Shaping a nanobody against a PTS EIIB domain

The starting design is a nanobody that rests all three of its binding loops (CDR1, CDR2 and CDR3) and part of its framework against a PTS EIIB type-2 domain-containing protein from Lactobacillaceae. Every structure and outcome here is a computed prediction, and real binding may differ.

Target sequence: MSRKLHLLAVCGSGTVSSTMVAEKASDYINTLGFSVDAEESNPAQAIEKIASGNYDLVVYTSPIPGTFDVPVVNAVGLLTGIGEEEVYEKIRKALNGID

Starting nanobody: EVQLVESGGGLVQAGGSLRLFCAASGFVSGEIINSWLRQAPGKRREWVALIYEDGTTDYADSVKDRFTISRDNAKNTVSLQMNSLKPEDTAIYFCARIVLRLIGGKPTRVTYWGQGTQVTVSS

The predicted pose of the binder on its target:
Amino acid sequence: MSRKLHLLAVCGSGTVSSTMVAEKASDYINTLGFSVDAEESNPAQAIEKIASGNYDLVVYTSPIPGTFDVPVVNAVGLLTGIGEEEVYEKIRKALNGID
Amino acid sequence: EVQLVESGGGLVQAGGSLRLFCAASGFVSGEIINSWLRQAPGKRREWVALIYEDGTTDYADSVKDRFTISRDNAKNTVSLQMNSLKPEDTAIYFCARIVLRLIGGKPTRVTYWGQGTQVTVSS
């Protein structure tokens, strides 16, 4: 039984970068058998969103200060195209044990 | 098209400093992210530092607080200041310009690479 995961994609500037990261992460999560509701954010907004939202995963390319109960994964590799496989493995591990 | 040329590489003693430069020529439109990557002997290429279009920077954990990426838009250059160098920083360093666009609503990436410059840190 799959459920809808709530993903937050946090990138520094520009809407294309956050869209790319959100799409690549969502596509991979779909291959794991989940549906995904993805939101995009900049780092300034991310702290409040994580505190008030119920996200299952946060992926980022720009550092988010603080510690969080939700898994956070550095997704720079999805943006650069270098080291994508390592990012996907971290996502898989972060979602391990959900449903 | 964009062409990138790195300079400033060389041999340096551990604990020393080096400044790399990346000169860009040509024009391309899109959301631009300038970056440095490196490839050490026997290792895969890894990102080192990014500077986003808005000037925000990000660094790999292994170089944080020792390396600084900066940009001079007037000269169309990007630089990497490397301080407190260690033998494990030995690598070929590449500058790259990542150009992002939405084409038909789909995010696309085209990356332009320099030739690379060797940095060797001796003990």

Residues are numbered sequentially along each chain, without an antibody numbering scheme. In CDR1, Glu31 hydrogen bonds to target Val16 and Ser17 at the start of a helix. CDR2 faces the target loops carrying Ser13, Thr61 and Pro63. CDR3 lies along the helix from target Val16 to Glu23 and reaches across to Leu79 and Thr80. Framework residues cover the target's hydrophobic Val76 and Ile82. Each step is made on the best design so far, called the baseline, and compared with it.

The first step puts threonine in place of Glu53 in CDR2, and the design ranks about the same. Both side chains only graze target Ser13. Binder Glu31 picks up contacts with the helix, but the baseline stays.

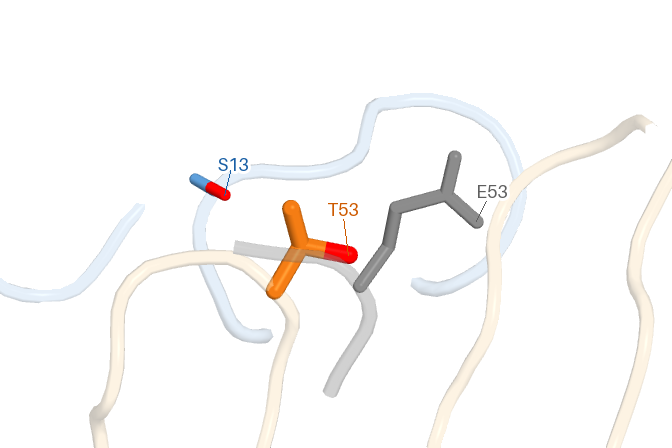
Threonine in place of Glu53 near target Ser13, with the old side chain gray, the new one orange and the target blue. In every panel, a dashed line is a polar contact in that particular model; the text goes by what most predictions agree on, which may be fewer bonds.

With asparagine in place of Asp58 in CDR2, the design ranks better. Asparagine keeps the contact with target Pro63 and adds a hydrogen bond to the backbone of target Thr61. Its amide can donate to a carbonyl, as a charged aspartate cannot, which may explain the gain. Binder Glu31 and Tyr52 also gain packing. This becomes the baseline.

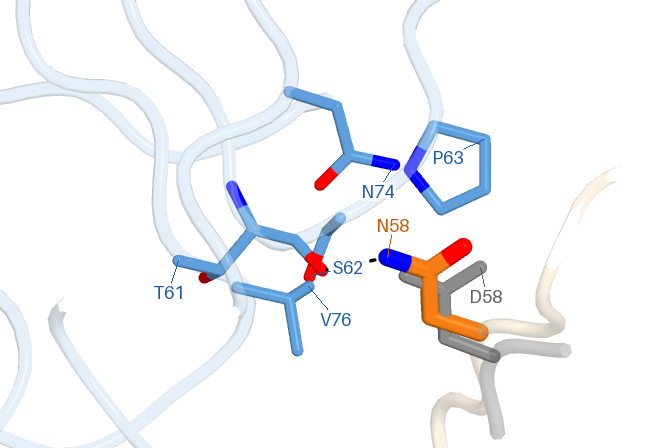
Asparagine in place of Asp58, with target Thr61, Ser62 and Pro63.

Glutamine in place of Tyr52 and tyrosine in place of Asp54, both in CDR2, together rank level with the baseline. Position 52 trades its packing against target Thr61 and Leu79 for a wider hydrogen-bond network with Gly12, Ser13, Thr61 and Ser62. Position 54 still rests on target Ser13. The new bonds may only repay the lost packing and displaced water, and neither substitution is kept.

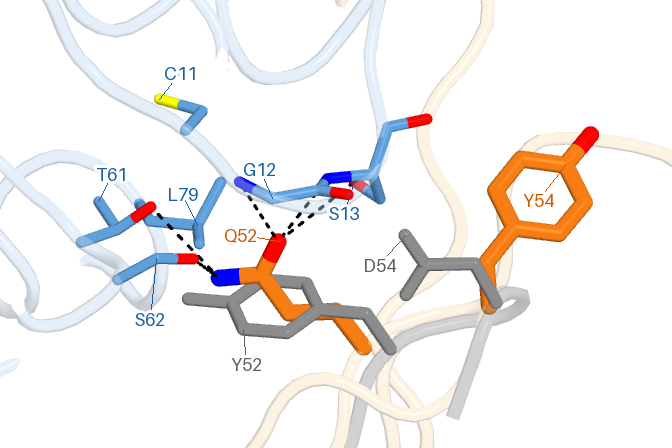
Glutamine in place of Tyr52 and tyrosine in place of Asp54, with target Gly12, Ser13, Thr61, Ser62 and Leu79.

Histidine in place of Glu31 in CDR1, paired with tyrosine in place of Asp54, ranks far worse. Glutamate had bonded to the backbone of target Val16 and Ser17 and to the serine's hydroxyl. Histidine merely brushes target Ser13 and Gly14, and the tyrosine finds no lasting contact. The exposed backbone NH groups at the start of a helix suit a carboxylate, so losing Glu31 is the likelier cause, though the step does not isolate it.

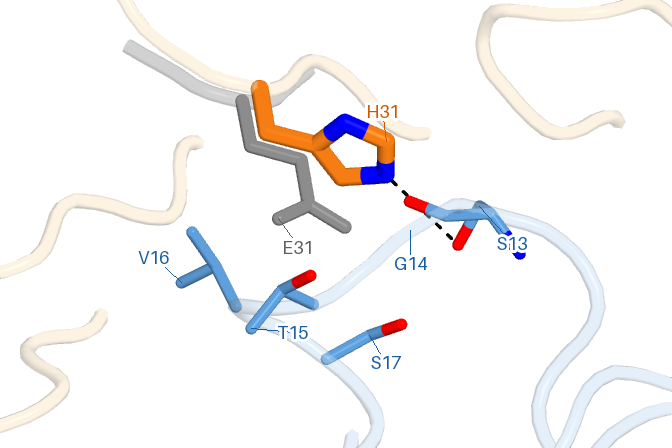
Histidine in place of Glu31, with target Ser13 through Ser17.

Valine in place of Leu100 in CDR3 leaves the ranking about where it was. The shorter side chain gives up target Ser17 but still covers Val16 and Met20. Elsewhere, binder Arg109 gains a salt bridge to target Glu84, while binder Tyr52 loses some contact with target Thr61. These shifts may offset each other, and leucine stays.

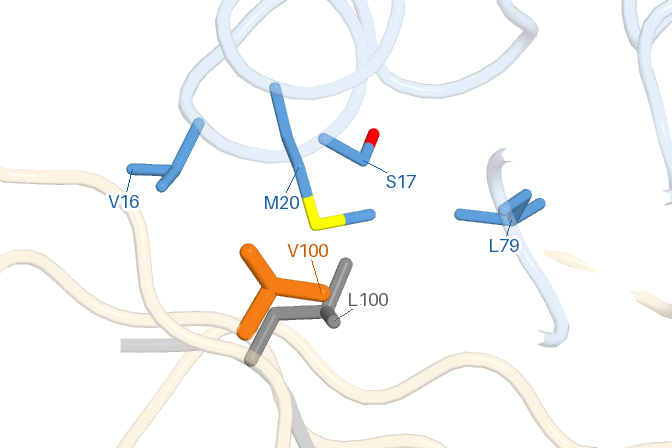
Valine in place of Leu100, with target Val16, Ser17, Met20 and Leu79.

With phenylalanine in place of Pro107 in CDR3, the design ranks lower. The ring keeps proline's contacts with target Thr19, Met20 and Glu23 and adds Val16, so the contacts do not explain the drop. Proline restricts the backbone and may help hold the loop in shape.

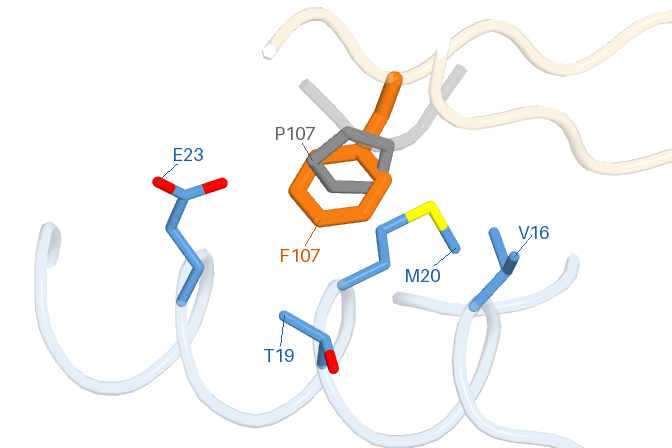
Phenylalanine in place of Pro107, with target Val16, Thr19, Met20 and Glu23.

Asparagine in place of the binder's Leu100 ranks worse. It still touches target Val16 and makes a hydrogen bond to Ser17, but loses Met20. Since the smaller valine was tolerated, the trouble is probably a polar amide on a largely hydrophobic patch.

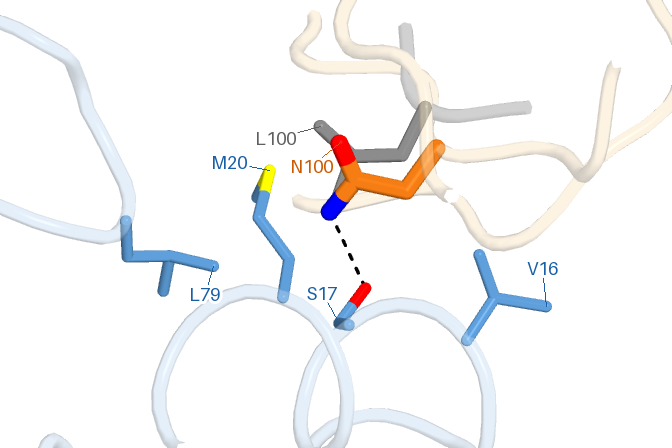
Asparagine in place of Leu100, with target Val16, Ser17 and Met20.

Tyrosine in place of Lys106 in CDR3 ranks on a par with the baseline and is not kept. In this baseline the lysine only skims target Glu23, and tyrosine has no stable partner, so little seems to be at stake. A hydrogen bond from binder Tyr52 to target Thr61 also disappears without evident cost.

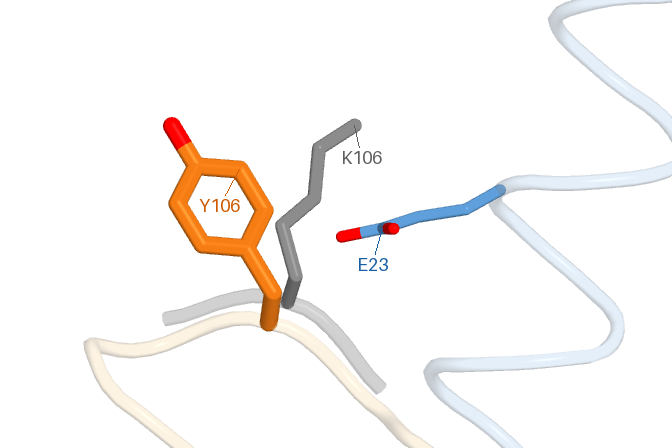
Tyrosine in place of Lys106, with target Glu23.

Aspartate in place of Tyr52 in CDR2 comes with phenylalanine in place of Leu100 in CDR3, and the pair ranks higher. Position 52 leaves target Thr61 and Leu79 to sit against Ser13 and bond to its backbone. Phenylalanine keeps leucine's contacts with target Val16, Ser17 and Met20 and extends to Leu79, perhaps taking over the cover that tyrosine gave it. Binder Arg109 also gains a salt bridge to target Glu84. Neither substitution can be credited alone, and both enter the baseline alongside Asn58.

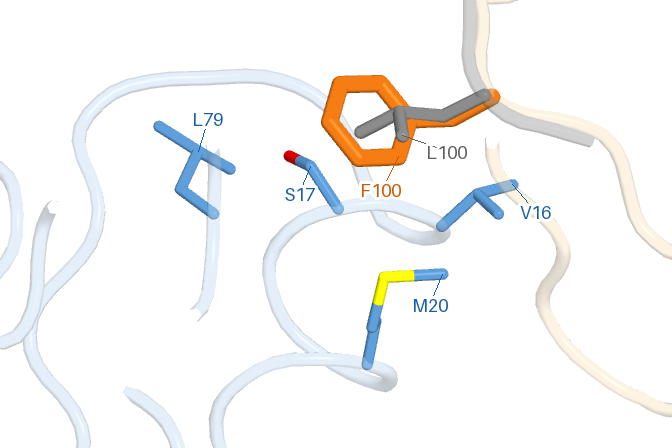
Phenylalanine in place of Leu100, with target Val16, Ser17, Met20 and Leu79.

Glutamine in place of both Asp52 in CDR2 and Ile98 in CDR3 ranks about the same. Position 52 switches its hydrogen bond from target Ser13 to Ser62. Position 98 stays against target Thr80 and adds a bond to its backbone, while binder Arg109 loses its salt bridge. This looks like an even exchange of polar contacts, and the baseline stands.

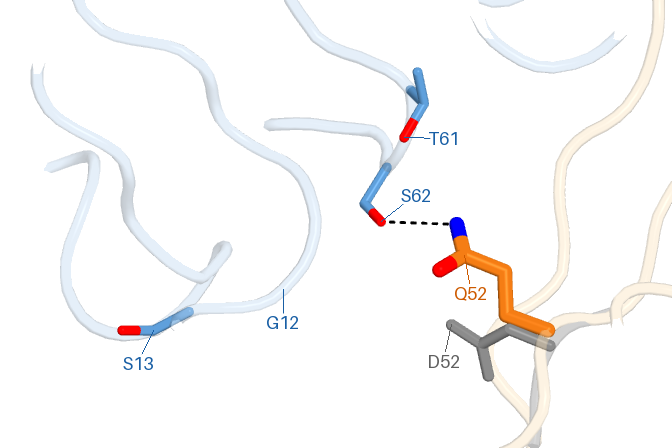
Glutamine in place of Asp52, with target Gly12, Ser13, Thr61 and Ser62.

With serine in place of Asp54 in CDR2 and lysine in place of Arg109 in CDR3, the ranking is essentially unchanged. Packing on target Ser13 gives way to a hydrogen bond from the new serine's backbone. Lysine keeps target Met20 but loses arginine's contact with Thr80, its bonds to the Leu78 and Leu79 backbone and its bridge to Glu84. It also avoids the like charge of target Lys24. That relief or the serine could be compensating. Neither substitution is carried forward.

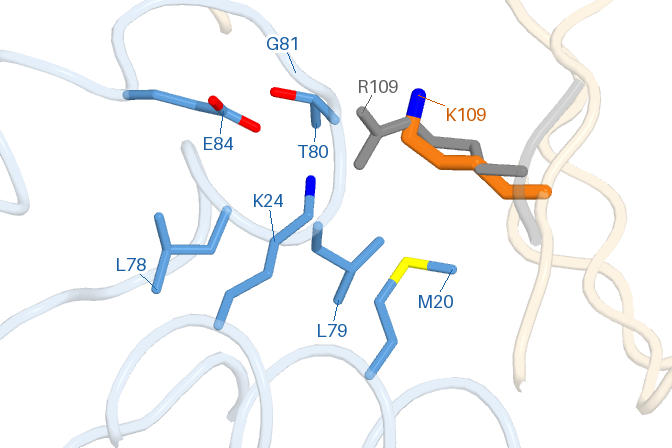
Lysine in place of Arg109, with target Met20, Lys24, Leu78, Leu79 and Glu84.

Tyrosine in place of Asn58 in CDR2, together with valine in place of Ile98 in CDR3, ranks far lower. Tyrosine lies against target Ser62 and Pro63 without the bond to the Thr61 backbone. Valine loses target Thr80 and scarcely reaches Leu79. Binder Leu50 also comes off target Val76, and binder Arg109 loses its bond to target Leu79. The spread of losses suggests a disturbed fit, for which either substitution could be responsible.

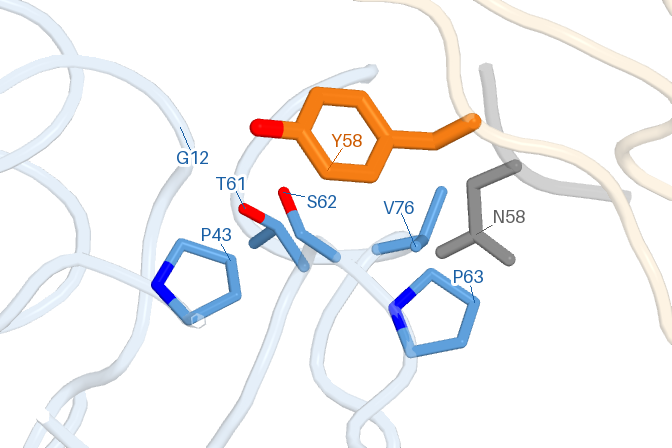
Tyrosine in place of Asn58, with target Thr61, Ser62, Pro63 and Val76.

Valine in place of Thr108 in CDR3 ranks no differently to speak of, so threonine stays. The two are similar in shape and both only brush target Met20, which suggests the hydroxyl does little at the interface.

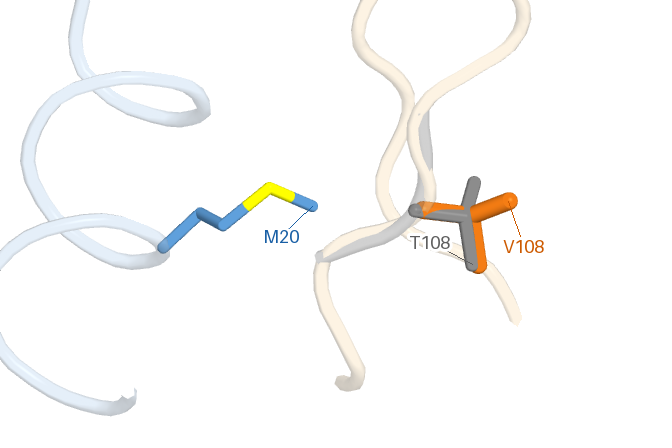
Valine in place of Thr108, with target Met20.

A step with valine in place of Ile103 in CDR3 ranks level with the baseline and is not adopted. Neither residue holds a contact with the target, so trimming a carbon here probably goes unfelt.

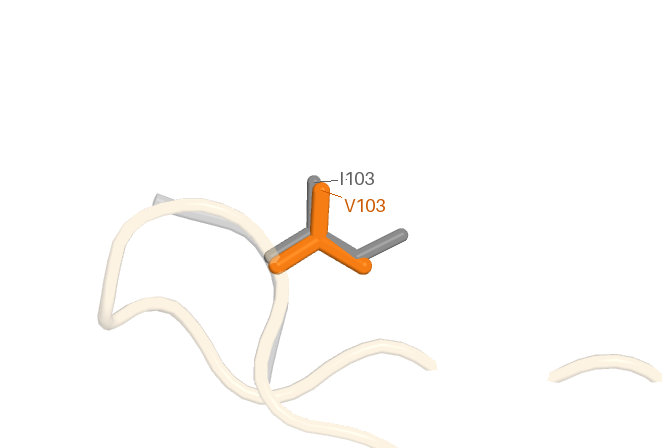
Valine in place of the binder's Ile103.

Arginine in place of Lys106 in CDR3 ranks about the same. In the current baseline, lysine forms a salt bridge with target Glu23, whereas arginine makes no lasting contact. Lysine stays, but as with the earlier tyrosine, its pairing appears dispensable.

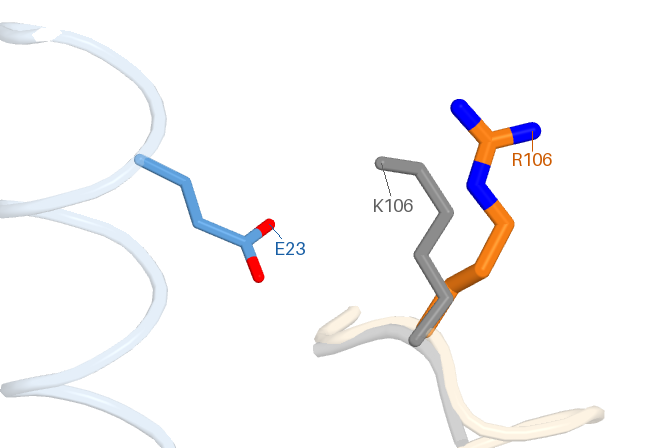
Arginine in place of Lys106, with target Glu23.

With histidine in place of Asn58 in CDR2, the ranking holds steady. Histidine preserves the bond to the target's Thr61 backbone and spreads its packing from Pro63 to the whole stretch from Tyr60 to Pro63. Beside the aspartate and tyrosine results, this suggests the hydrogen bond matters more than added surface. Asparagine remains.

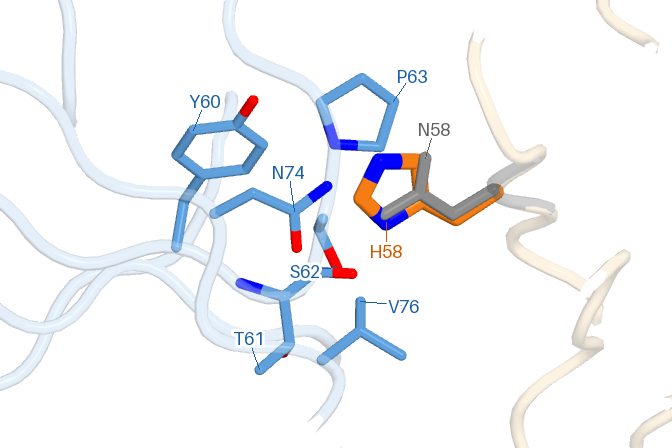
Histidine in place of Asn58, with target Tyr60 through Pro63.

Asparagine in place of Arg109 in CDR3 ranks worse. It retains target Met20 and the bond to the Leu79 backbone, but loses Leu78, Thr80 and Glu84. A short, neutral side chain seems unable to span this site.

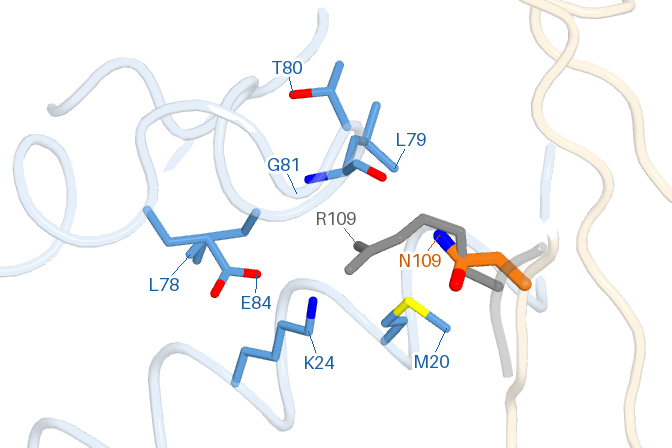
Asparagine in place of Arg109, with target Met20, Leu78, Leu79, Thr80 and Glu84.

With tyrosine in place of the binder's Arg109, the design ranks lower. Only the contact with target Met20 survives. Lysine had the same contact without a drop, so positive charge or flexibility may matter, although lysine was tried only alongside a second substitution.

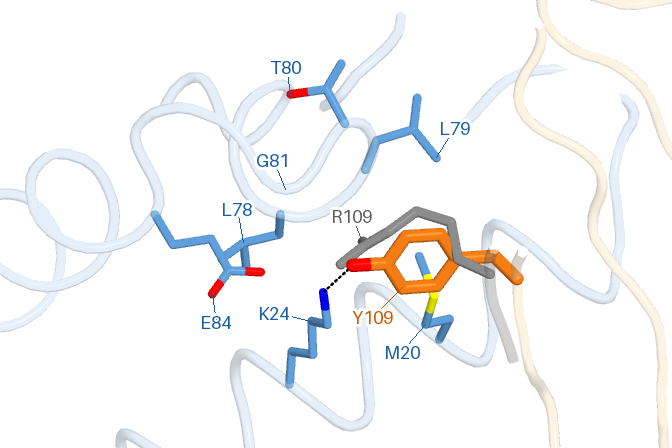
Tyrosine in place of Arg109, with target Met20, Lys24, Leu79 and Glu84.

Valine in place of Thr57 in CDR2 ranks about the same and is not kept. Either residue only grazes target Pro63, consistent with a position at the margin of the interface.

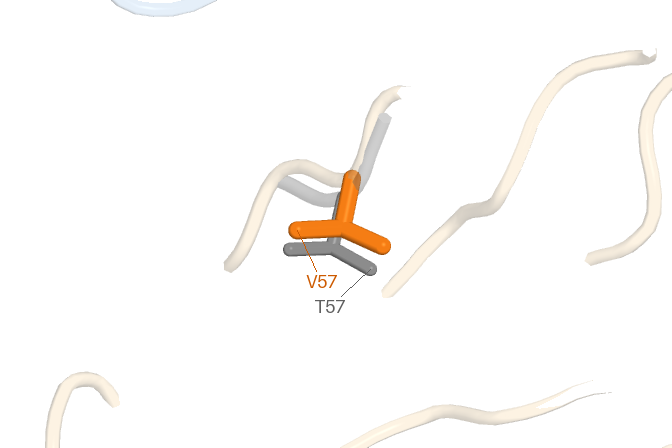
Valine in place of the binder's Thr57.

The best design overall carries aspartate in place of Tyr52, asparagine in place of Asp58 and phenylalanine in place of Leu100. It ranks far better than the start, and its interface is predicted with moderate confidence.

Final nanobody: EVQLVESGGGLVQAGGSLRLFCAASGFVSGEIINSWLRQAPGKRREWVALIDEDGTTNYADSVKDRFTISRDNAKNTVSLQMNSLKPEDTAIYFCARIVFRLIGGKPTRVTYWGQGTQVTVSS

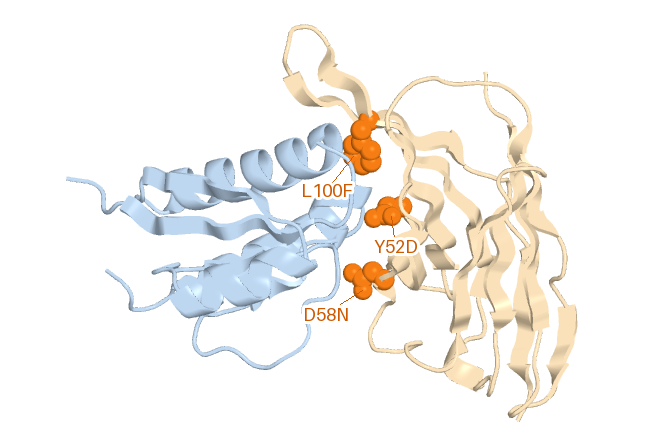
The final complex, with the target pale blue, the binder pale orange and the side chains that differ from the start as orange spheres.

Against this target, the predictions favor hydrophobic cover flanked by hydrogen bonds to the target's backbone. Binder position 100 suits a nonpolar side chain over target Val16 and Met20. The best design uses phenylalanine, which also reaches target Leu79, paired with aspartate at binder position 52. Position 58 favors a donor for the target's Thr61 backbone, such as asparagine or histidine. Glutamate at 31 appears to suit the start of the helix, proline is preferred over phenylalanine at 107, and 109 seems to want a long, positive side chain. The binder's hydrophobic Ile33, Leu37, Trp47, Leu50, Leu102 and Trp113 complete the interface, though none was varied.

The predictions argue against a polar residue at binder position 100, a short neutral or aromatic one at 109, and combinations that strip away the bonds that 31 or 58 make to the target's backbone. The substitutions tried at 53, 57, 103, 106 and 108 make little difference, and extra contacts alone are no assurance of a higher rank.